The target was a DUF2251 domain-containing protein from Bacillota.

Target sequence: MMTKNHESKKELNNFLIDAISPDERWLVIFEDDGETGYLYFCSYNSDNQKYKILDHLWIYNQIKPAIQECNFVNIVWSHDSTKVCLVVDGECWGILDIKIKRKLAAPRKENSIKTIERIKWDNGLTRSDGDELRTI

Starting nanobody, numbered sequentially along the chain: QVKLEESGGGLVQAGGSLRLSCAASGRTFSIFAMGWFRQTPGKERELVAAIRWNSGSTHYADSVKGRFTISRDNAKSTVYLQMNSLKPEDTAVYYCAATAYFSDDDYWGPGTQVTVSS

Backbone model:
């Protein structure tokens, strides 16, 4: 389990968003800690609003322009709760495929997930895509 | 550190309404979710309602759905619980609670008594 320590309000206005899967089993958090962008994959308990980090995906280290300057940053789940991606200004910068246990990062300048994100969104990742998702 | 303080509890007749408030101070930017729990003597605390701080998504216990509404005012770092159509079984100490991103610890207010007379 990964733990981050945030010391004060004045250190940085971190960028944090999250999304719970439609089946309420999973939570994904996107964090930019002022330098580095991560997706955190978590189990989620809707009864007590608690979560446990199971794995993470390193998206980028430093990005220009900064994430706060982007027009649109969202975490988008597939309807069946099997796939989730970070969408930044219409581009998929990272995707988790829970069904086949794969994860892939594709930050702006190195985006290997083409603008036709529909292929990986509709069909899912393959076993050769990205890294293994540690816990499912 | 997040500090929570509830207000708005009291005595009310069955069928009546009451509004609870919970003000957060300290590291409020780190809040993931806030909510309300309630407890009667000899029983475990139970979740009543929760709201995710950044998205505003809500969750309710089945026993209060349609009667209670949770809301937030992020500028005031405050969460509200509007309790309508109150029943005697809603009588309890109500606790405000918060969770923070990347923390195992929960933050709790001191609690406020709600008593619903028949």
């Amino acid at each position: 389990m990964m733990t981050k320590n945030h010391e004060s309000k004045k250190e940085l206005n971190n960028f944090l968003i999250d999304a719970i899967s439609p089946d309420e089993r999973w939570l994904v958090i996107f964090e930019d800690d002022g330098e580095t962008g991560y997706l955190y994959f978590c189990s989620y308990n809707s009864d007590n609003q608690k979560y446990k980090i199971l794995d993470h995906l390193w998206i980028y280290n430093q990005i220009k322009p900064a994430i706060q300057e982007c027009n649109f940053v969202n975490i988008v789940w597939s309807h069946d709760s099997t796939k989730v991606c970070l969408v930044v200004d219409g581009e998929c910068w990272g995707i988790l495929d829970i069904k086949i246990k794969r994860k892939l990062a594709a930050p702006r300048k190195e985006n290997s997930i083409k603008t036709i994100e529909r292929i990986k969104w509709d069909n899912g990742l393959t076993r050769s895509d990205g890294d293994e998702l540690r816990t499912i | 550190q997040v500090k929570l303080e509830e207000s708005g509890g009291g005595l009310v007749q069955a069928g009546g309404s009451l509004r609870l408030s919970c003000a957060a101070s300290g590291r409020t930017f780190s809040i993931f979710a806030m909510g309300w729990f309630r407890q009667t003597p000899g029983k475990e605390r139970e979740l009543v309602a929760a709201i995710r701080w950044n998205s505003g998504s809500t969750h309710y216990a089945d026993s209060v759905k349609g009667r209670f509404t949770i809301s937030r005012d992020n500028a005031k770092s405050t969460v509200y619980l509007q309790m309508n159509s109150l029943k005697p079984e809603d009588t309890a100490v109500y606790y405000c609670a918060a969770t923070a991103y990347f923390s195992d610890d929960d933050y709790w207010g001191p609690g406020t008594q709600v008593t619903v007379s028949s």

All structures and binding outcomes described here were computed rather than measured.

## Step 1: D104E

The binder's Asp104, in CDR3, only grazed target Met1. Lengthening it to glutamate left the prediction essentially unchanged. Glu104 found no lasting partner, and the starting design remained the current lead.

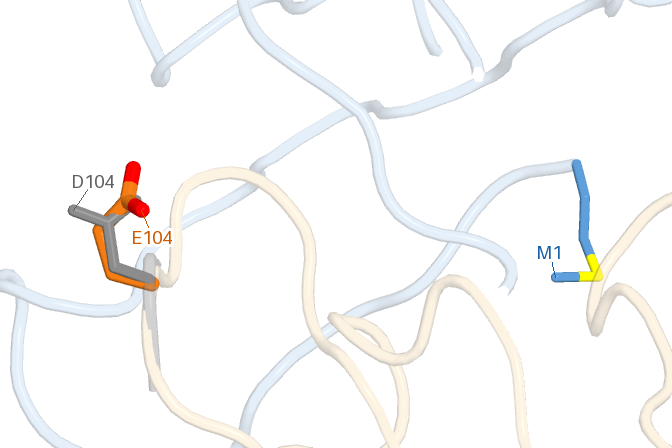
D104E near target Met1, with the old side chain in gray, the new one in orange and target residues in blue. Each close-up shows one of several predicted models, with close polar atoms joined by dashes; only those that persist from model to model count as bonds in the text.

## Step 2: S103D

The neighbouring Ser103, which had no stable contact with the target, became aspartate. The variant came out level in the prediction and was not kept. Asp103 was equally unengaged. Binder Phe32 lost contact with target Asp18, and binder Phe102 with target Lys4, at no evident cost.

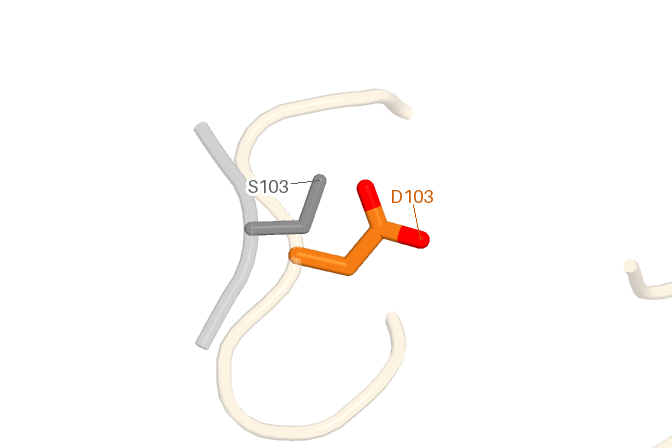
S103D, with no target residue close enough to be drawn.

## Step 3: T99S/Y101E

In CDR3, Thr99 brushed target Gln49, while Tyr101 lay against target Leu16 and Ile29 and hydrogen-bonded to Asp18. The double mutant was expected to be a far weaker binder. It could not be placed reliably on the target. A carboxylate probably suited neither the aliphatic patch nor the acidic Asp18, although the two mutations were not separated.

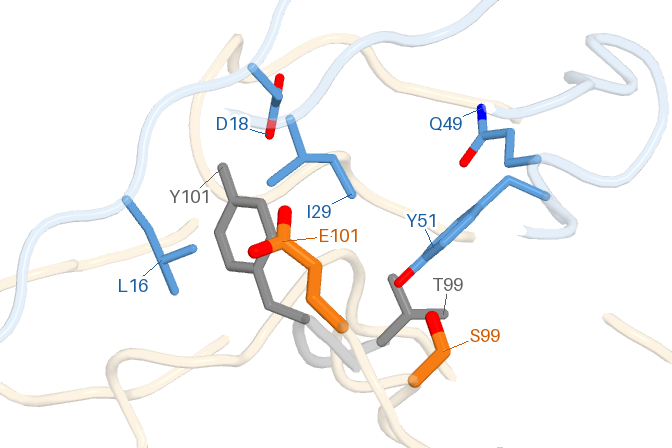
T99S/Y101E with target Leu16, Asp18, Ile29, Gln49 and Tyr51.

## Step 4: Y101V/F102T

Small branched residues replaced two CDR3 rings. Tyr101 had engaged target Leu16, Asp18 and Ile29. Phe102 had touched target Lys4, Leu16, Glu31, Tyr40 and Ile53, with a backbone hydrogen bond to Tyr51. This pair fell far behind in the prediction. No convincing binding mode emerged, plausibly because too much nonpolar surface had been removed.

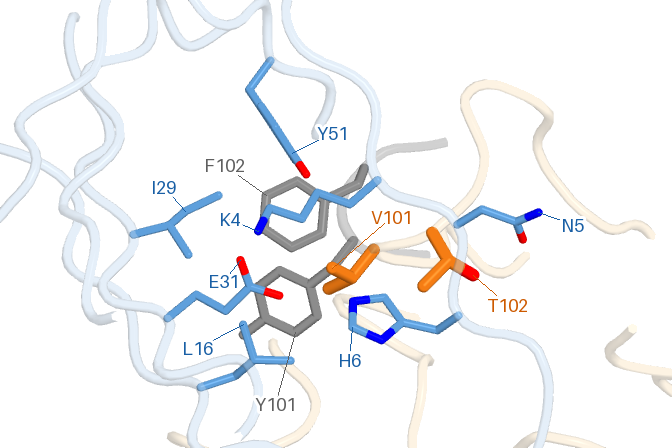
Y101V/F102T laid onto the earlier design's pose, with target residues including Leu16, Ile29, Glu31 and Tyr51.

## Step 5: F29S

Phe29, in CDR1, made no persistent contact with the target. With serine there, the design was expected to be a stronger binder and became the current lead. Ser29 lightly touched target Leu12 and Leu16, and binder Ala33 settled against target Gln49. These modest contacts did not clearly explain the gain, but removing an unused ring may have let the loop sit more comfortably.

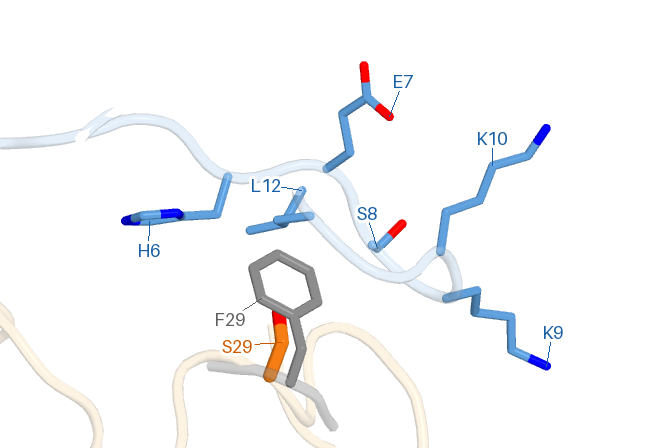
F29S with target His6 through Lys10 and Leu12.

## Step 6: A100D/D106Y

The binder's Ala100 skimmed target Tyr51, and its Asp106 formed a salt bridge with target Lys50. Mutating both put the design far behind the current lead in the prediction. The complex had no well-defined arrangement. Loss of the ion pair, a new charge close to the interface, or both could have been responsible.

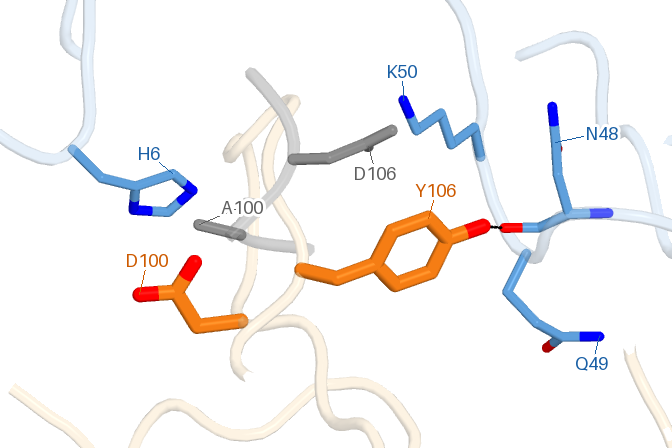
A100D/D106Y with target His6, Asn48, Gln49 and Lys50.

## Step 7: R52Y

Arg52, in CDR2, formed a salt bridge with target Asp18 and rested on Ile20. The tyrosine variant was expected to be a weaker binder. Tyr52 lay against target Ile20, Tyr44 and Gln49 and hydrogen-bonded to Tyr44, while binder Thr99 gained a hydrogen bond to the backbone of target Gln49. These neutral contacts apparently did not make up for a positive charge facing Asp18.

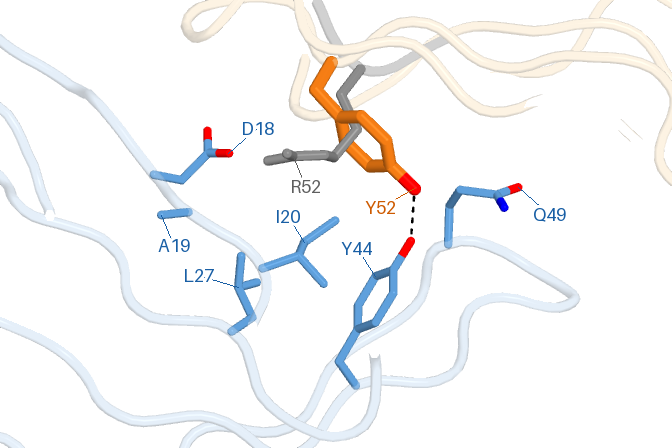
R52Y with target Asp18, Ala19, Ile20, Leu27, Tyr44 and Gln49.

## Step 8: R52K/N54W

Lysine replaced Arg52, the partner of target Asp18 and Ile20, and tryptophan replaced Asn54, which just reached target Leu16 and Asp18. In the prediction, the variant came out far behind. No dependable complex was obtained, even though the charge was conserved. Lysine may have lacked arginine's reach and hydrogen-bonding geometry, or the indole may have crowded CDR2.

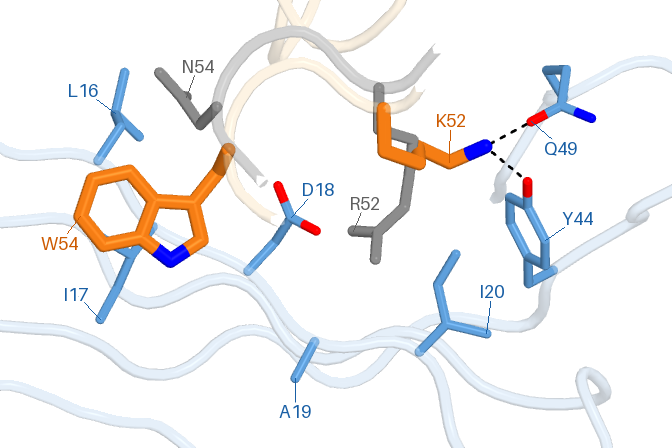
R52K/N54W with target Leu16 through Ile20, Tyr44 and Gln49.

## Step 9: S29Y/F102W

Two binder side chains were enlarged. Ser29 had grazed target Leu12 and Leu16, and Phe102 had sat among target Leu16, Glu31, Tyr40 and Ile53. The result was expected to be a weaker binder. Tyr29 only brushed target Asn14, whereas Trp102 kept the old contacts and added target Lys4, His6 and Ile29. Touching more residues was evidently not enough: the indole may have fitted less well, or renewed bulk at position 29 may have undone the earlier gain.

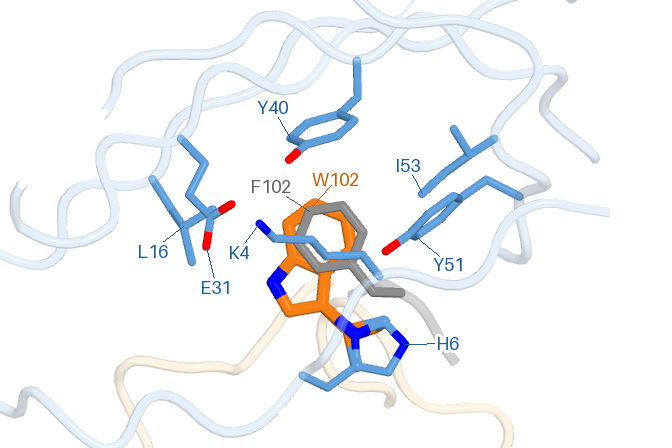
F102W with target residues including Leu16, Glu31, Tyr40, Tyr51 and Ile53.

## Step 10: F102I

Here binder Phe102 changed alone, giving up the ring that met target Leu16, Glu31, Tyr40 and Ile53. Isoleucine came out far behind in the prediction. The nanobody's placement became uncertain, suggesting that this site needed the size and flat shape of a phenyl ring as well as its hydrophobicity.

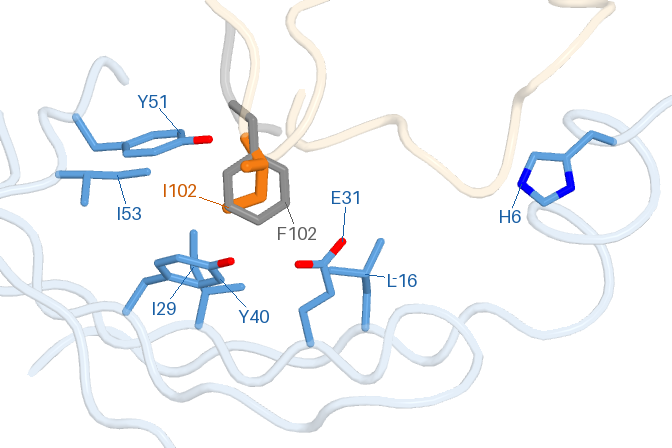
F102I with target residues including Leu16, Ile29, Glu31, Tyr40 and Ile53.

## Step 11: G26P

Proline replaced Gly26, a CDR1 residue with no regular target partner. Predicted binding stayed about the same, and glycine was retained. Pro26 also stayed clear of the target, and binder Ala33 lost its contact with target Gln49. Flexibility at this point in the loop seemed to matter little.

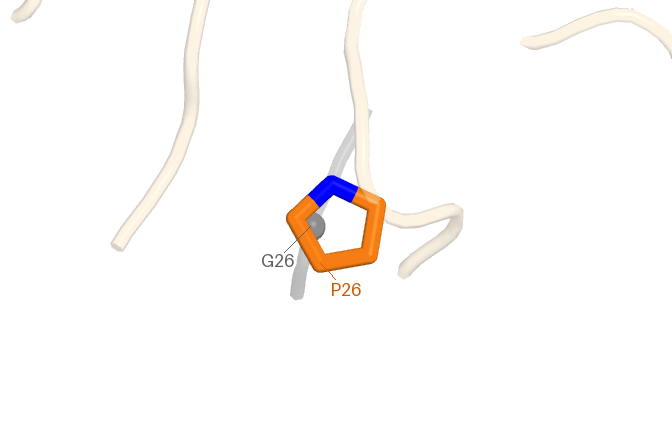
G26P, with the old binder laid onto the new pose and no target residue near enough to be drawn.

## Step 12: R27L/Y101P

The binder's Arg27 made glancing contact with target Ser8 and Lys9. Its Tyr101 covered target Leu16, Asp18 and Ile29 and hydrogen-bonded to Asp18. A much weaker binder was expected from the double mutation. No trustworthy structure of the complex resulted. Proline could have distorted CDR3 while stripping away its packing, though R27L may also have contributed.

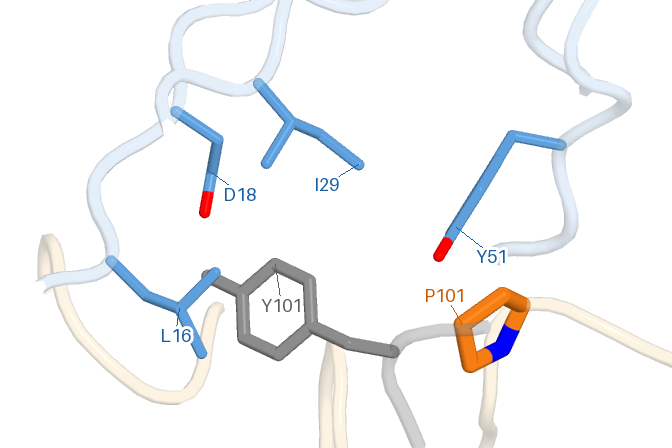
Y101P laid onto the earlier design's pose, with target Leu16, Asp18, Ile29 and Tyr51.

## Step 13: T99F

The binder's Thr99, in marginal contact with target Gln49, became phenylalanine. This design came out ahead in the prediction, making F29S/T99F the current lead. Phe99 lay against target Gln49 and Lys50, and binder Phe102 now reached target Ile29. The ring probably filled spare room along the methylene groups of the two long polar side chains.

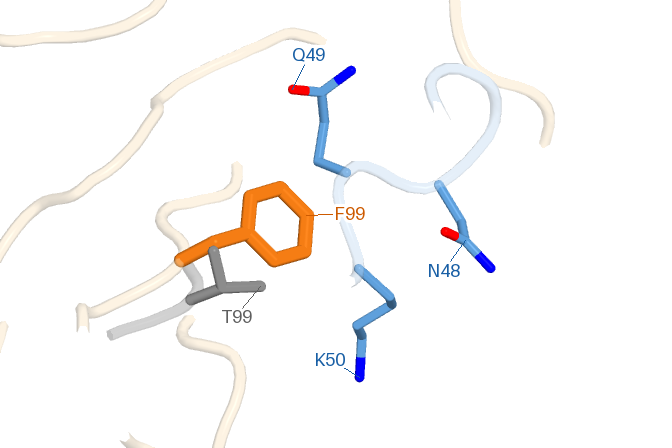
T99F with target Asn48, Gln49 and Lys50.

## Step 14: F102Y

A hydroxyl was added to binder Phe102, then surrounded by target Lys4, Glu7, Leu16, Ile29, Glu31, Tyr40 and Ile53. The variant was expected to be a far weaker binder. Tyr102 lay instead against target Met2, Glu7 and Lys10, hydrogen-bonding to Asn14 and Glu31. Binder Tyr101 took over the backbone bond to target Tyr51. Binder Phe32 lost target Asp18, Leu27 and Tyr44, although binder Arg52 regained a lapsed salt bridge to Asp18. The hydroxyl apparently could not be accommodated in the original site, and the interface shifted.

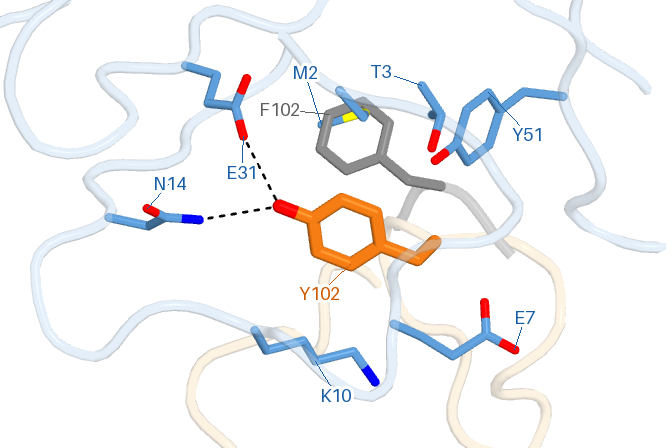
F102Y with target residues including Met2, Glu7, Lys10, Asn14 and Glu31.

## Step 15: F32L/Y101L

Leucines replaced two binder rings. Phe32, in CDR1, had contacted target Asp18, Leu27, Tyr44 and Tyr51, while Tyr101 had covered target Leu16 and Ile29 and hydrogen-bonded to Asp18. The prediction put this variant ahead, and it became the current lead.

Leu32 nestled against target Leu16, Asp18, Ile29 and Tyr51, and Leu101 against target Leu16, Ile29 and Glu31. Binder Arg52 traded a hydrogen bond to target Tyr44 for the Asp18 salt bridge. Binder Asn54 reached target Ile17, and binder Ala100 gained a backbone hydrogen bond to target Tyr51. The binder's Phe99 and Phe102 lost target Lys50 and Leu16, respectively. Together, the smaller side chains may have covered the aliphatic patch while letting the loops approach more closely, but neither could be credited alone.

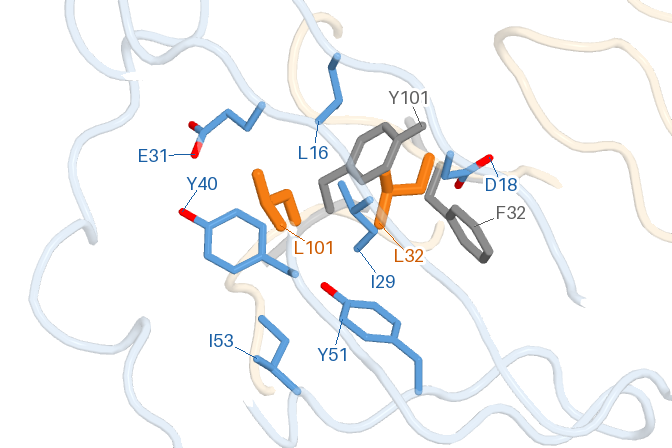
F32L/Y101L with target residues including Leu16, Asp18, Ile29, Glu31 and Tyr51.

## Step 16: S30R

Ser30, in CDR1, lightly touched target Asn13 and Leu16. With arginine there, the design was expected to bind about as well as the current lead, which was kept. Arg30 formed a salt bridge with target Glu31, whose benefit was perhaps offset by the cost of desolvating and ordering the charged side chains.

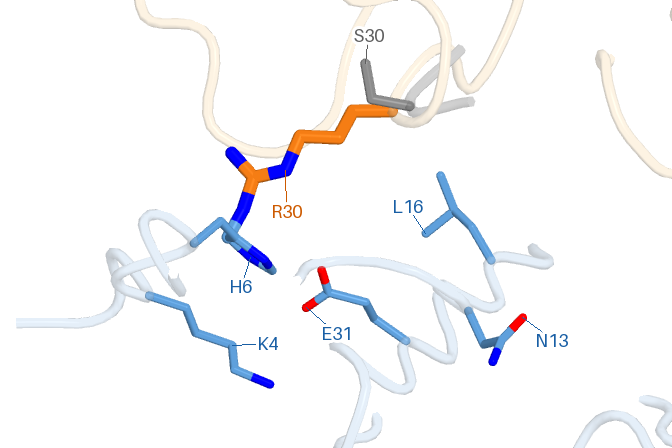
S30R with target Lys4, His6, Asn13, Leu16 and Glu31.

## The final design and the target's preferences

The best design carried F29S/F32L/T99F/Y101L. It had a confidently modelled interface and was expected to be a far stronger binder than the starting nanobody.

Final sequence: QVKLEESGGGLVQAGGSLRLSCAASGRTSSILAMGWFRQTPGKERELVAAIRWNSGSTHYADSVKGRFTISRDNAKSTVYLQMNSLKPEDTAVYYCAAFALFSDDDYWGPGTQVTVSS

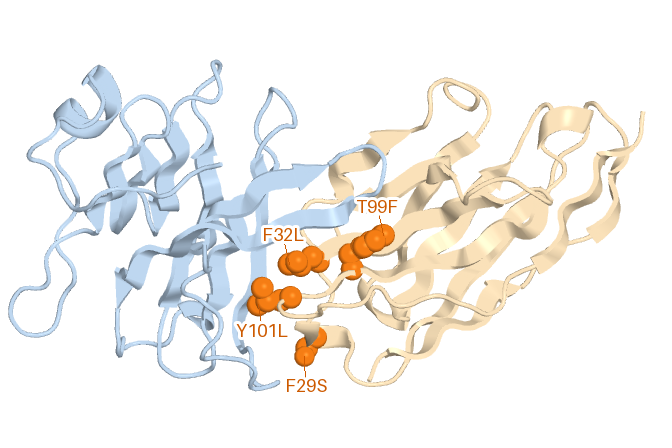
The final complex, with the target in pale blue, the binder in pale orange and side chains that differ from the start as orange spheres.

The predictions favored a nonpolar core laid across the target's strands. Binder Leu32 and Leu101 shared target Leu16 and Ile29, and binder Phe102 rested on target Tyr40 and Ile53. The backbones of binder residues 100 and 102 hydrogen-bonded to target Tyr51. Around this core, the preferred binder had a phenyl ring at 99 against target Gln49, a small residue at 29, and arginine at 52 facing target Asp18. It also retained Asp106 opposite target Lys50, and His59 bonded to the backbone of target Ser46.

The clearest changes to avoid were isoleucine or tyrosine at binder position 102 and, less severely, tyrosine at 52. Glutamate, valine or proline at 101 and the loss of Asp106 also fared badly in the predictions, though only alongside other mutations. The peripheral mutations at 26, 30, 103 and 104 brought no predicted gain, even when one added a salt bridge.